The target is a FAS1 domain-containing protein from Dothideomycetes.

Target sequence: MKSFTTTAILSLTVAAYAAPTRNSVRQTPSTCIVATVYNPDVAQIEASITQWFSDVVNVNAFLDGVAANSLTTDLATAAQNALTNAQDEPCQLATLSSNAFARAIETAAFDCATEDLMDIFGVHVIDNLNLIIANPTNTQIVTQAVNDINQFRCCNVLTDATILWLDNAADNGLVGTVQTDAPREQACSAIQCTQKCTGFDNGVFGTVTV

Starting binder sequence: MVSKLYVIVGGKTIEIEIKSGEDLEGFKKLEKIALENKDSPPITVEAQKDNPWLFVYANYVRRLHPDINIEIEEID

Modelled complex:
């Protein structure tokens, strides 16, 4: 019994292709204060660094206000405002991540800072802000969340942002035009860090270990 | 929250799921697909514009592998 000509039939599985499943109906709430720009020009890079600096300042003010018991709104409202700014930081990272400047030292520090933020930002900053918003009267949860936010901002996020801002500013003639040193919340003065990413070639960034 | 990258290569579309709380898993999946298909250019990565991490992942893979022709496209 051998007449089985199966045919490489066709299988026209070509169809896998036809799905217009990406005809999304928007209504997605934007998480970006300044929209992500793929292939930014110099003015867009300047705007991105400037906005990210503002995001950092606003999150610092929240963390300082919690520590000093000086918030002007209830905790959940203040944490939501901080979250709005923190959620914009990945938008600016995405804009700045398209930088293709090719000096080897800058490339290594840039890639390290990017990978570090990919690893820790969501888990240690965003998730903890959401925990505070969901549990504003639970003092133990709030204290633990704020301590974890401070640990990873002071030791990772603020240094990583500085690396990315300096690299983009150097590549685009913006040194001295934009702020490139991430300001630090007061809690950072009491936190010991091991710097993960090595320095920019201007000697500002430290070694990997203490 | 779950977001998706779509990798178009060799006439097929591969979906990568980015889960909340997963560190670098999405990047590693994208990198693996790019390396496995480096001889089948071009590789197109479609990223939903509402999740900026998708562009961060795609740009990072492209920077690590400049010899692979990776095109990145924004989608809704």
């Amino acid at each position: 019994m051998k007449s089985f000509t199966t045919t490489a039939i066709l299988s026209l599985t070509v169809a896998a292709y036809a799905a217009p499943t990406r005809n999304s109906v928007r209504q997605t709430p934007s998480t970006c204060i300044v929209a992500t720009v793929y292939n930014p020009d110099v003015a867009q890079i300047e705007a991105s660094i400037t906005q990210w600096f503002s995001d950092v300042v606003n999150v610092n003010a929240f963390l300082d206000g919690v520590a000093a018991n000086s918030l002007t709104t209830d905790l959940a409202t203040a944490a939501q405002n901080a979250l709005t700014n923190a959620q914009d930081e990945p938008c600016q990272l995405a804009t700045l991540s398209s930088n293709a400047f090719a000096r080897a030292i800058e490339t290594a520090a840039f890639d390290c800072a990017t990978e570090d933020l990919m690893d820790i930002f969501g888990v240690h900053v965003i998730d903890n802000l959401n925990l505070i918003i969901a549990n504003p009267t639970n003092t133990q949860i709030v204290t633990q969340a704020v301590n974890d936010i401070n640990q990873f901002r002071c030791c990772n996020v603020l240094t990583d942002a500085t690396i990315l801002w300096l690299d983009n500013a150097a590549d685009n003639g913006l040194v001295g035009t934009v702020q490139t040193d991430a300001p630090r919340e007061q809690a950072c003065s009491a936190i010991q860090c091991t710097q993960k990413c090595t320095g920019f070639d201007n000697g500002v960034f430290g070694t990997v270990t203490v | 929250m779950v977001s998706k990258l779509y990798v178009i290569v060799g006439g097929k579309t591969i979906e990568i799921e980015i889960k909340s709380g997963e560190d670098l898993e999405g990047f590693k999946k994208l990198e693996k697909i790019a390396l496995e298909n480096k001889d089948s250019p071009p590789i197109t990565v479609e990223a939903q514009k509402d999740n900026p991490w998708l562009f961060v992942y795609a740009n990072y893979v492209r920077r690590l592998h400049p010899d692979i022709n990776i095109e990145i496209e924004e989608i809704d």

Every structure described here is predicted, and every binding outcome is inferred from those models rather than measured.

## Variant 1: Position 63

Binder Arg63, in the second helix, lies against target Phe110 and forms a salt bridge with target Asp111. The mutation Arg63 to Pro is strongly disfavored by the calculation, which finds no reliable binding pose. Proline removes the positive charge and lacks the backbone NH that a helix uses for hydrogen bonding, so either loss could be responsible. The starting design remains the baseline.

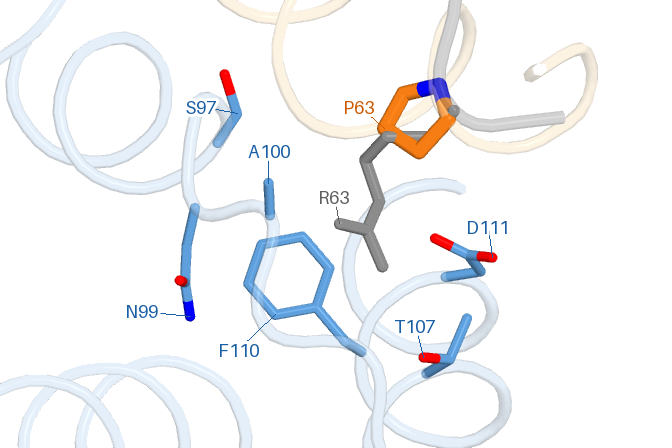
Arg63 to Pro, overlaid on the earlier pose near target Phe110 and Asp111, with the old side chain gray, the new one orange and target residues blue. Dashes in these pictures mark polar contacts in a single prediction; the discussion ignores those that don't recur across predictions.

## Variant 2: Positions 23, 46 and 53

The binder mutations are Asp23 to Arg, Glu46 to Met and Trp53 to Tyr. Asp23 has no consistent partner, Glu46 pairs with target Arg22, and Trp53 covers target Pro90, Leu93, Leu117, Met118 and Phe121. Predicted affinity decreases sharply, and the binder cannot be placed with confidence. A lost salt bridge and a smaller, more polar ring on the hydrophobic patch are both plausible causes.

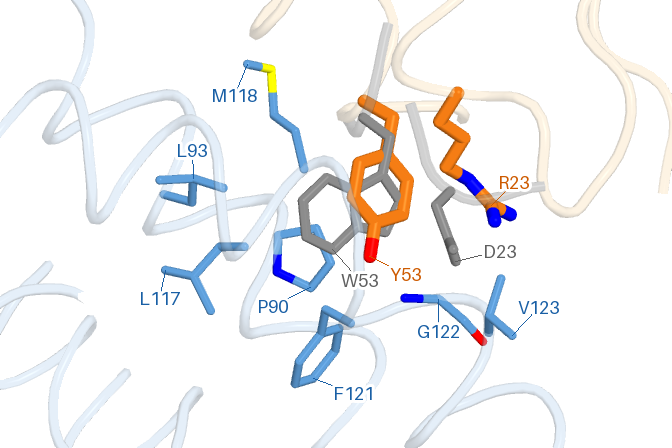
Trp53 to Tyr and Asp23 to Arg, with target Leu93, Met118 and Phe121.

## Variant 3: Position 75

Ile75 to Leu alters a residue in the binder's fourth strand that makes no lasting target contact. Predicted binding is essentially unchanged. The pose shifts and Leu75 reaches target Arg22, apparently to little benefit, so the baseline stays.

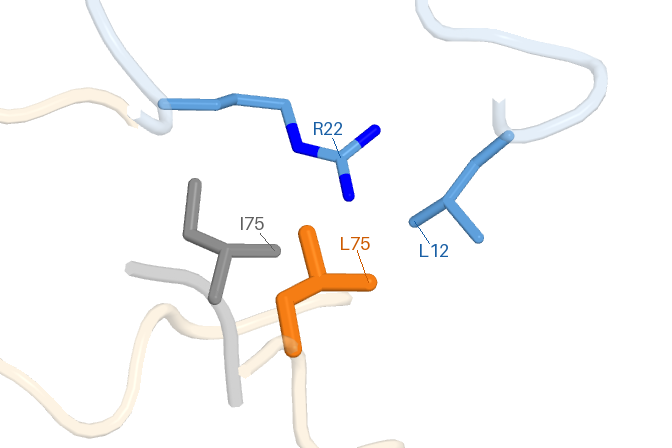
Ile75 to Leu, with target Leu12 and Arg22.

## Variant 4: Positions 24, 56 and 59

This variant combines Leu24 to Val, Val56 to Ile and Asn59 to Ile. Binder Leu24 and Val56 both touch target Met118, Val56 also meets target Leu93 and Ala94, and Asn59 hydrogen-bonds to target Ser97. The combination is predicted to weaken binding greatly, and no dependable pose emerges. Isoleucine cannot supply the side-chain hydrogen bond, and the reshaped aliphatic residues may fit less well.

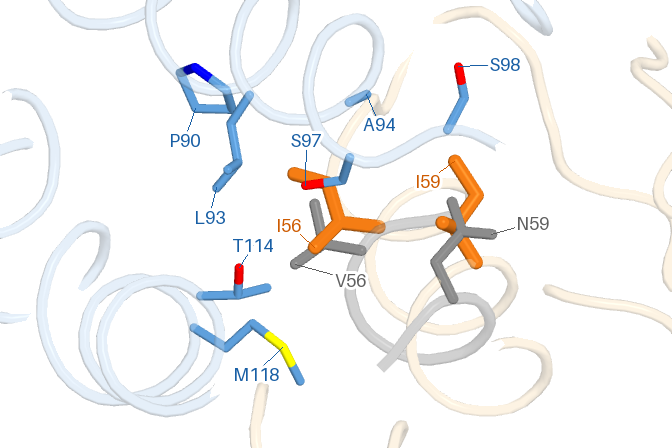
Val56 to Ile and Asn59 to Ile, with target Leu93, Ala94 and Ser97.

## Variant 5: Positions 52, 53 and 62

Pro52 to Phe, Trp53 to Leu and Arg62 to Gln all fall in the binder's second helix. Pro52 rests on target Pro90 and Cys91, Trp53 spans the hydrophobic patch, and Arg62 hydrogen-bonds to target Tyr38. Predicted binding is greatly reduced. The pose is too uncertain to reveal new contacts, although a bulky ring in place of proline might crowd the start of the helix.

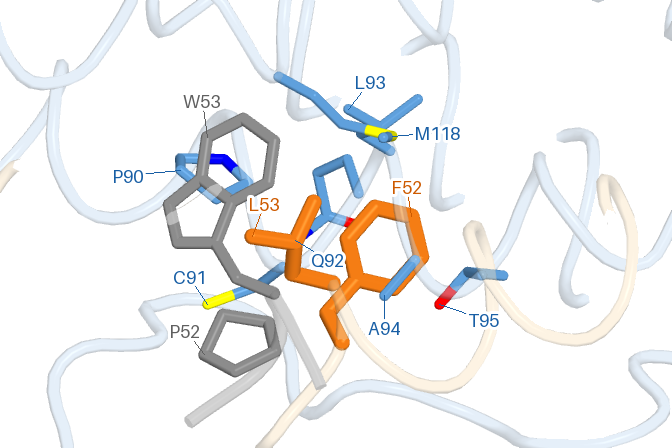
Pro52 to Phe and Trp53 to Leu, overlaid on the earlier pose near target Pro90, Cys91 and Leu93.

## Variant 6: Position 74

Glu74 to Ala trims an acidic side chain on the binder's fourth strand that has no regular target partner. Predicted affinity increases, and this variant becomes the baseline.

In a shifted pose, binder Ala74 and Lys49 meet target Tyr38, which gives up its contacts with binder Arg62 and Ile72. Binder Glu22 also reaches target Gly122. A methyl group is probably easier to settle against the aromatic ring than a carboxylate, which is costly to remove from water.

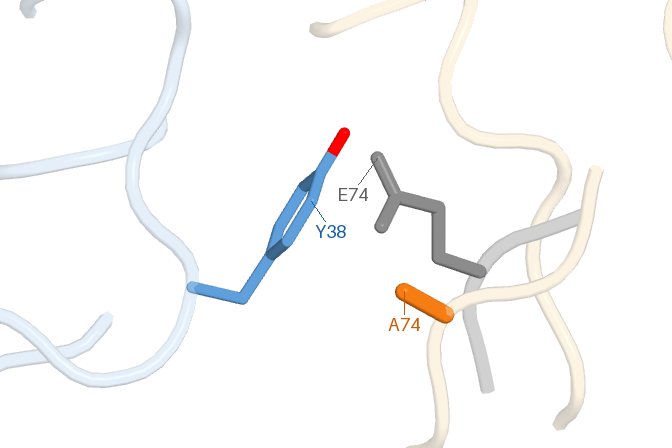
Glu74 to Ala, with target Tyr38.

## Variant 7: Position 57

Binder Tyr57, in the second helix, leans on target Met118. Tyr57 to Arg is predicted to weaken binding substantially. Arginine still touches the methionine, but the pose moves: binder Leu24 leaves target Met118 and Asp119, and binder Glu22 leaves target Gly122. A charge beside this nonpolar site seems to unsettle the neighboring packing.

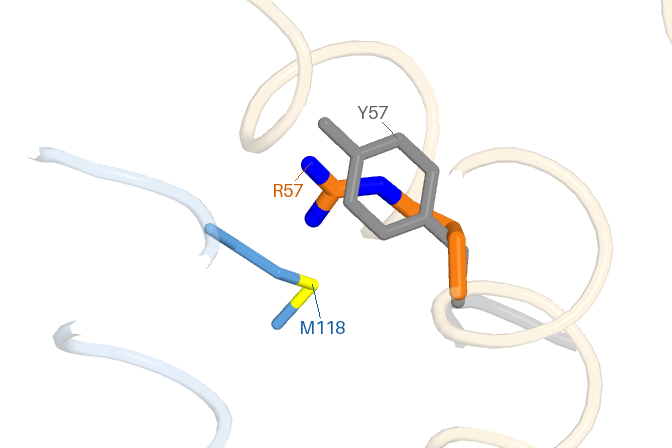
Tyr57 to Arg beside target Met118, with the old binder overlaid on the new pose.

## Variant 8: Positions 18, 59 and 63

The mutations are Ile18 to Met, Asn59 to His and Arg63 to Gln. Binder Ile18 has no stable target contact, Asn59 touches target Ser97 and hydrogen-bonds to Ser98, and Arg63 engages target Phe101, Phe110 and Asp111. The calculation strongly disfavors the set and yields no trustworthy pose. Loss of the Arg63 salt bridge would fit both this result and variant 1, though the other mutations may contribute.

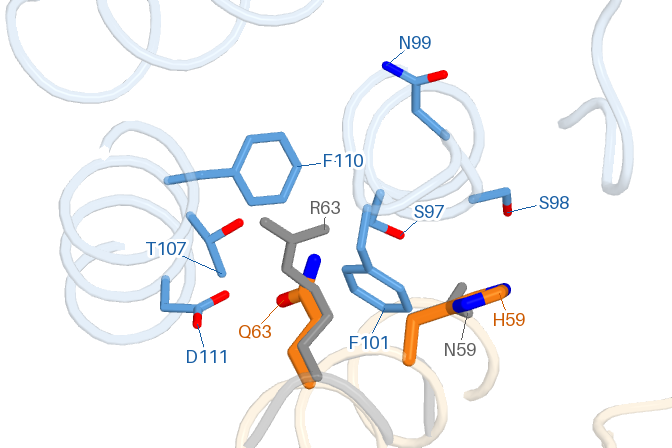
Arg63 to Gln and Asn59 to His, overlaid on the earlier pose near target Ser97, Ser98 and Asp111.

## Variant 9: Positions 55 and 60

Phe55 to Leu and Tyr60 to Thr remove aromatic rings from the binder's second helix. Phe55 touches target Tyr38, while Tyr60 lies across target Asp111, Thr114, Glu115 and Met118 and hydrogen-bonds to Glu115. Predicted binding is improved, and both mutations enter the baseline.

Leu55 meets target Tyr38 and Ala94, whereas Thr60 retains only target Met118. As the pose adjusts, binder Arg63 gains a hydrogen bond to the backbone of target Ser97 and a contact with Thr107. Binder Leu64 reaches target Asp111, and binder Val56 leaves target Met118. Smaller side chains may let the helix seat better, but neither mutation can be credited alone.

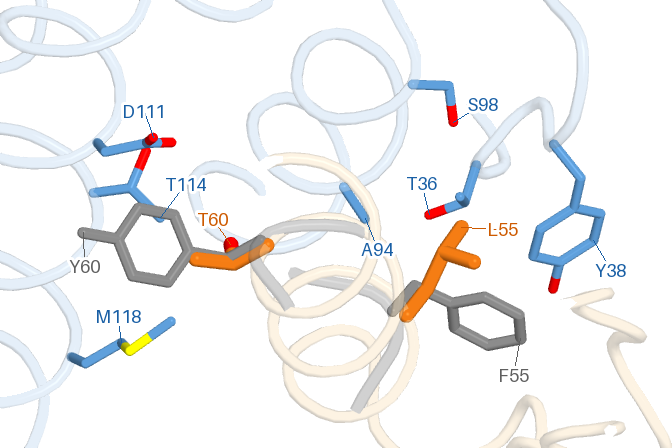
Tyr60 to Thr and Phe55 to Leu near target Tyr38, Ala94 and Met118, with the old binder overlaid on the new pose.

## Variant 10: Positions 48, 55 and 64

Gln48 to Pro and Leu64 to Lys accompany the reversion Leu55 to Phe. Binder Gln48 only grazes target Arg22, Leu55 touches target Tyr38 and Ala94, and Leu64 lies against target Asp111. The variant is favored by the calculation and becomes the baseline.

Lys64 forms a salt bridge with target Glu115, which binder Phe27 now touches too. Phe55 keeps the leucine's partners, and Pro48 has no persistent contact. Matching an acidic surface with lysine is an attractive explanation, although that mutation is not tested separately.

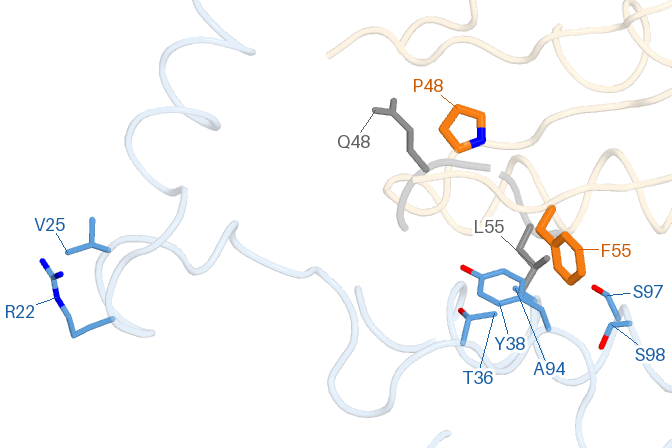
Leu55 to Phe and Gln48 to Pro, with target Arg22, Tyr38 and Ala94.

## Variant 11: Positions 20, 53 and 57

The binder receives Ser20 to Glu, Trp53 to Met and Tyr57 to Met. Ser20 is a loop residue with no regular partner, Trp53 covers the hydrophobic patch, and Tyr57 touches target Met118. Together the mutations are predicted to strengthen binding, and all are carried forward.

Met53 keeps target Pro90, Leu93 and Met118 but not Leu117 or Phe121, and Met57 stays on target Met118. With a shift in pose, binder Leu24 gains target Glu115 and binder Val56 gains target Ser97. Flexible, nonpolar methionines may adapt to this surface better than rigid rings. Glu20 sits near the like charge of target Asp127, which offers no explanation for the gain.

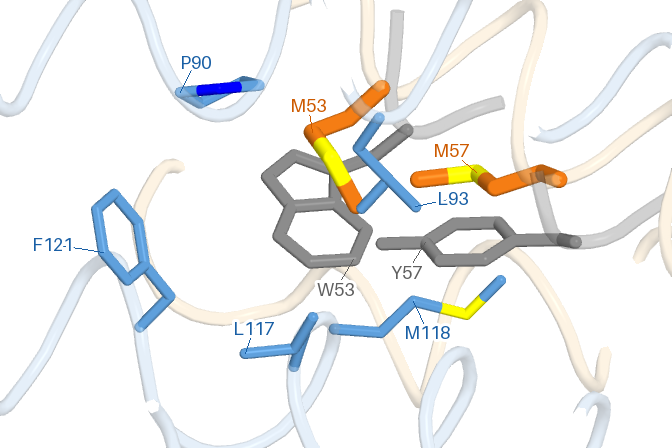
Trp53 to Met and Tyr57 to Met, with target Pro90, Leu93 and Met118.

## Variant 12: Positions 6, 24 and 59

This variant carries Tyr6 to Gly, Leu24 to Arg and Asn59 to Glu. In the baseline, binder Tyr6 has no lasting contact, Leu24 touches target Glu115, Met118 and Asp119, and Asn59 lies against target Ser97 and Ser98, hydrogen-bonding to the former. Predicted affinity decreases steeply.

Arg24 forms salt bridges with target Glu115 and Asp119 but no longer covers Met118, and Glu59 lacks the hydrogen bond. Binder Asp23, Phe27 and Val56 also lose contacts. The new ion pairs apparently cannot repay these losses, and glycine may destabilize the first strand.

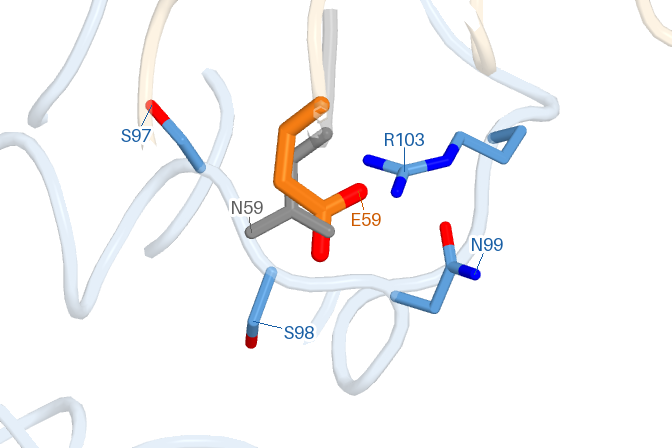
Asn59 to Glu, with target Ser97 and Ser98.

## Variant 13: Positions 59 and 60

Asn59 to Asp and Thr60 to Arg change binder neighbors that respectively hydrogen-bond to target Ser97 and touch target Met118. The pair is heavily disfavored by the calculation. Arg60 gains a salt bridge to target Asp111, but Asp59 merely brushes target Ser97 and Phe101. Binder Phe55 picks up target Ser98, while binder Leu24, Phe27 and Val56 lose contacts. Again, an added ion pair seems a poor exchange for the hydrogen bond and surrounding fit.

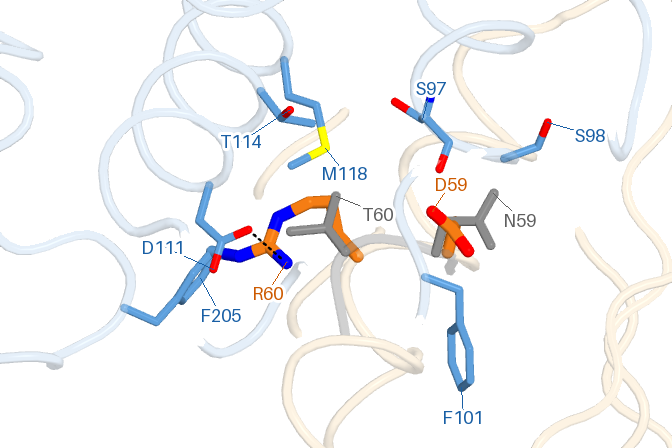
Thr60 to Arg and Asn59 to Asp, with target Ser97, Asp111 and Met118.

## Variant 14: Positions 25, 33 and 51

Glu25 to Lys and Ile33 to Val in the binder's first helix join Asn51 to Ile in a loop. None of the original residues consistently touches the target. Predicted binding is reduced. The pose shifts, but the replacements find no steady partners either, so the contacts do not explain the result.

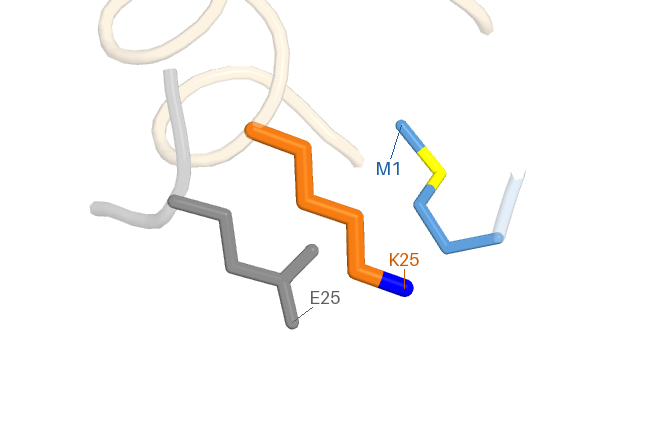
Glu25 to Lys, with target Met1.

## Variant 15: Positions 49 and 59

Lys49 to Glu reverses the charge of a binder loop residue resting on target Tyr38, and Asn59 to Gly removes the side chain that hydrogen-bonds to target Ser97. Predicted affinity decreases greatly. Glu49 loses the tyrosine, and Gly59 scarcely reaches the serine. Binder Val56 moves from target Ser97 to Met118, while binder Phe55 and Met57 lose contacts. Beyond these changes, glycine may make the helix less stable.

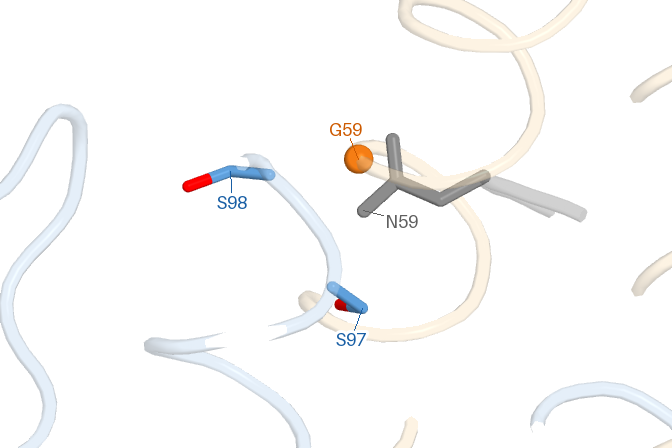
Asn59 to Gly, with target Ser97 and Ser98.

## Variant 16: Positions 6, 24 and 49

The mutations are Tyr6 to Asn, Leu24 to Ile and Lys49 to Glu. Binder Tyr6 lacks a regular partner, Leu24 meets target Glu115, Met118 and Asp119, and Lys49 meets target Tyr38. The variant is predicted to weaken binding. Ile24 and Glu49 keep those partners in a shifted pose, and binder Asn59 even gains a hydrogen bond to target Ser98, leaving no clear cause among the contacts.

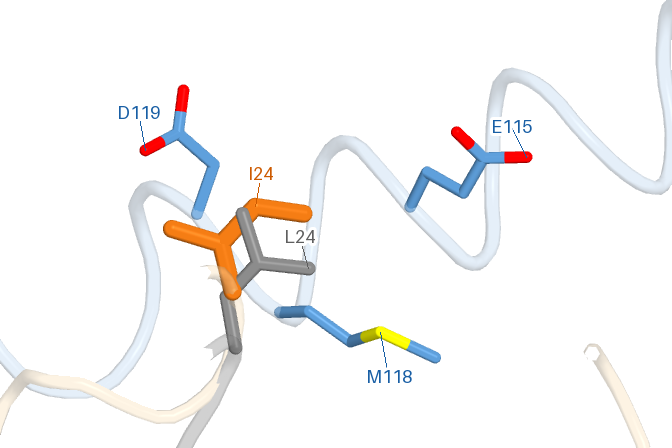
Leu24 to Ile, with target Glu115, Met118 and Asp119.

## Variant 17: Positions 1, 48 and 59

Met1 to Leu and Pro48 to Asn alter binder residues without stable target contacts, while Asn59 to Asp alters the partner of target Ser97 and Ser98. Predicted binding is reduced. Asp59 keeps only Ser98, binder Lys49 and Ala74 leave target Tyr38, and binder Phe55 leaves target Ala94. Unlike asparagine, a charged aspartate side chain cannot donate a hydrogen bond, which may matter both here and in variant 13.

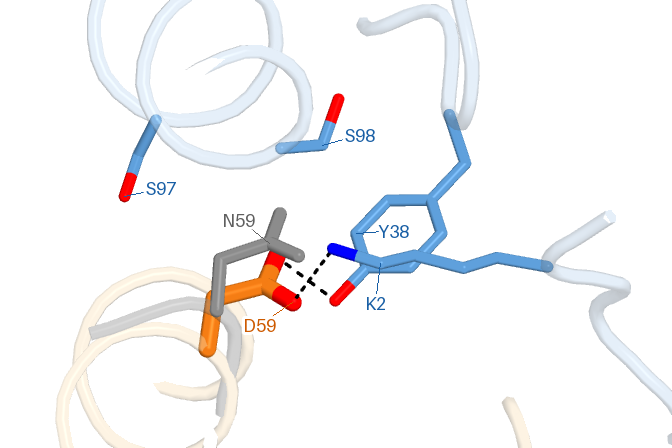
Asn59 to Asp, with target Tyr38, Ser97 and Ser98.

## The resulting design and the target's preferences

Variant 11 is the best design overall, with predicted binding greatly improved over the start. It carries Ser20 to Glu, Gln48 to Pro, Trp53 to Met, Tyr57 to Met, Tyr60 to Thr, Leu64 to Lys and Glu74 to Ala, and its interface is modelled with confidence.

Final binder sequence: MVSKLYVIVGGKTIEIEIKEGEDLEGFKKLEKIALENKDSPPITVEAPKDNPMLFVMANTVRRKHPDINIEIEAID

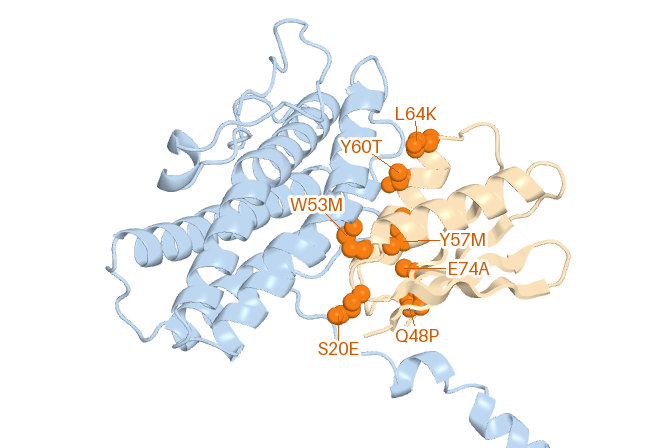
The final complex, with the target pale blue, the binder pale orange and side chains that differ from the start as orange spheres.

The predictions favor a binder whose second helix lays uncharged side chains across target Pro90, Leu93, Ala94 and Met118. Binder Pro52, Met53, Val56, Met57 and a compact Thr60 fill this role, supported by hydrophobic Leu24 and Phe27 from the first helix. Target Tyr38 is met by binder Phe55, Lys49 and a small, neutral Ala74, the only gain traced to a single mutation.

For polar recognition, the predictions favor asparagine at binder position 59, hydrogen-bonded to target Ser97, and positive side chains at binder positions 63 and 64, facing target Asp111 and Glu115. Every variant that replaces Asn59 is disfavored, although each also carries other mutations.

The clearest binder choices to avoid are proline at position 63 and arginine at position 57. Variants with arginine at position 24 or 60 are also disfavored despite new salt bridges, which suggests that charge pairing improves predicted binding only when the hydrogen bond to target Ser97 and the packing around target Met118 are preserved.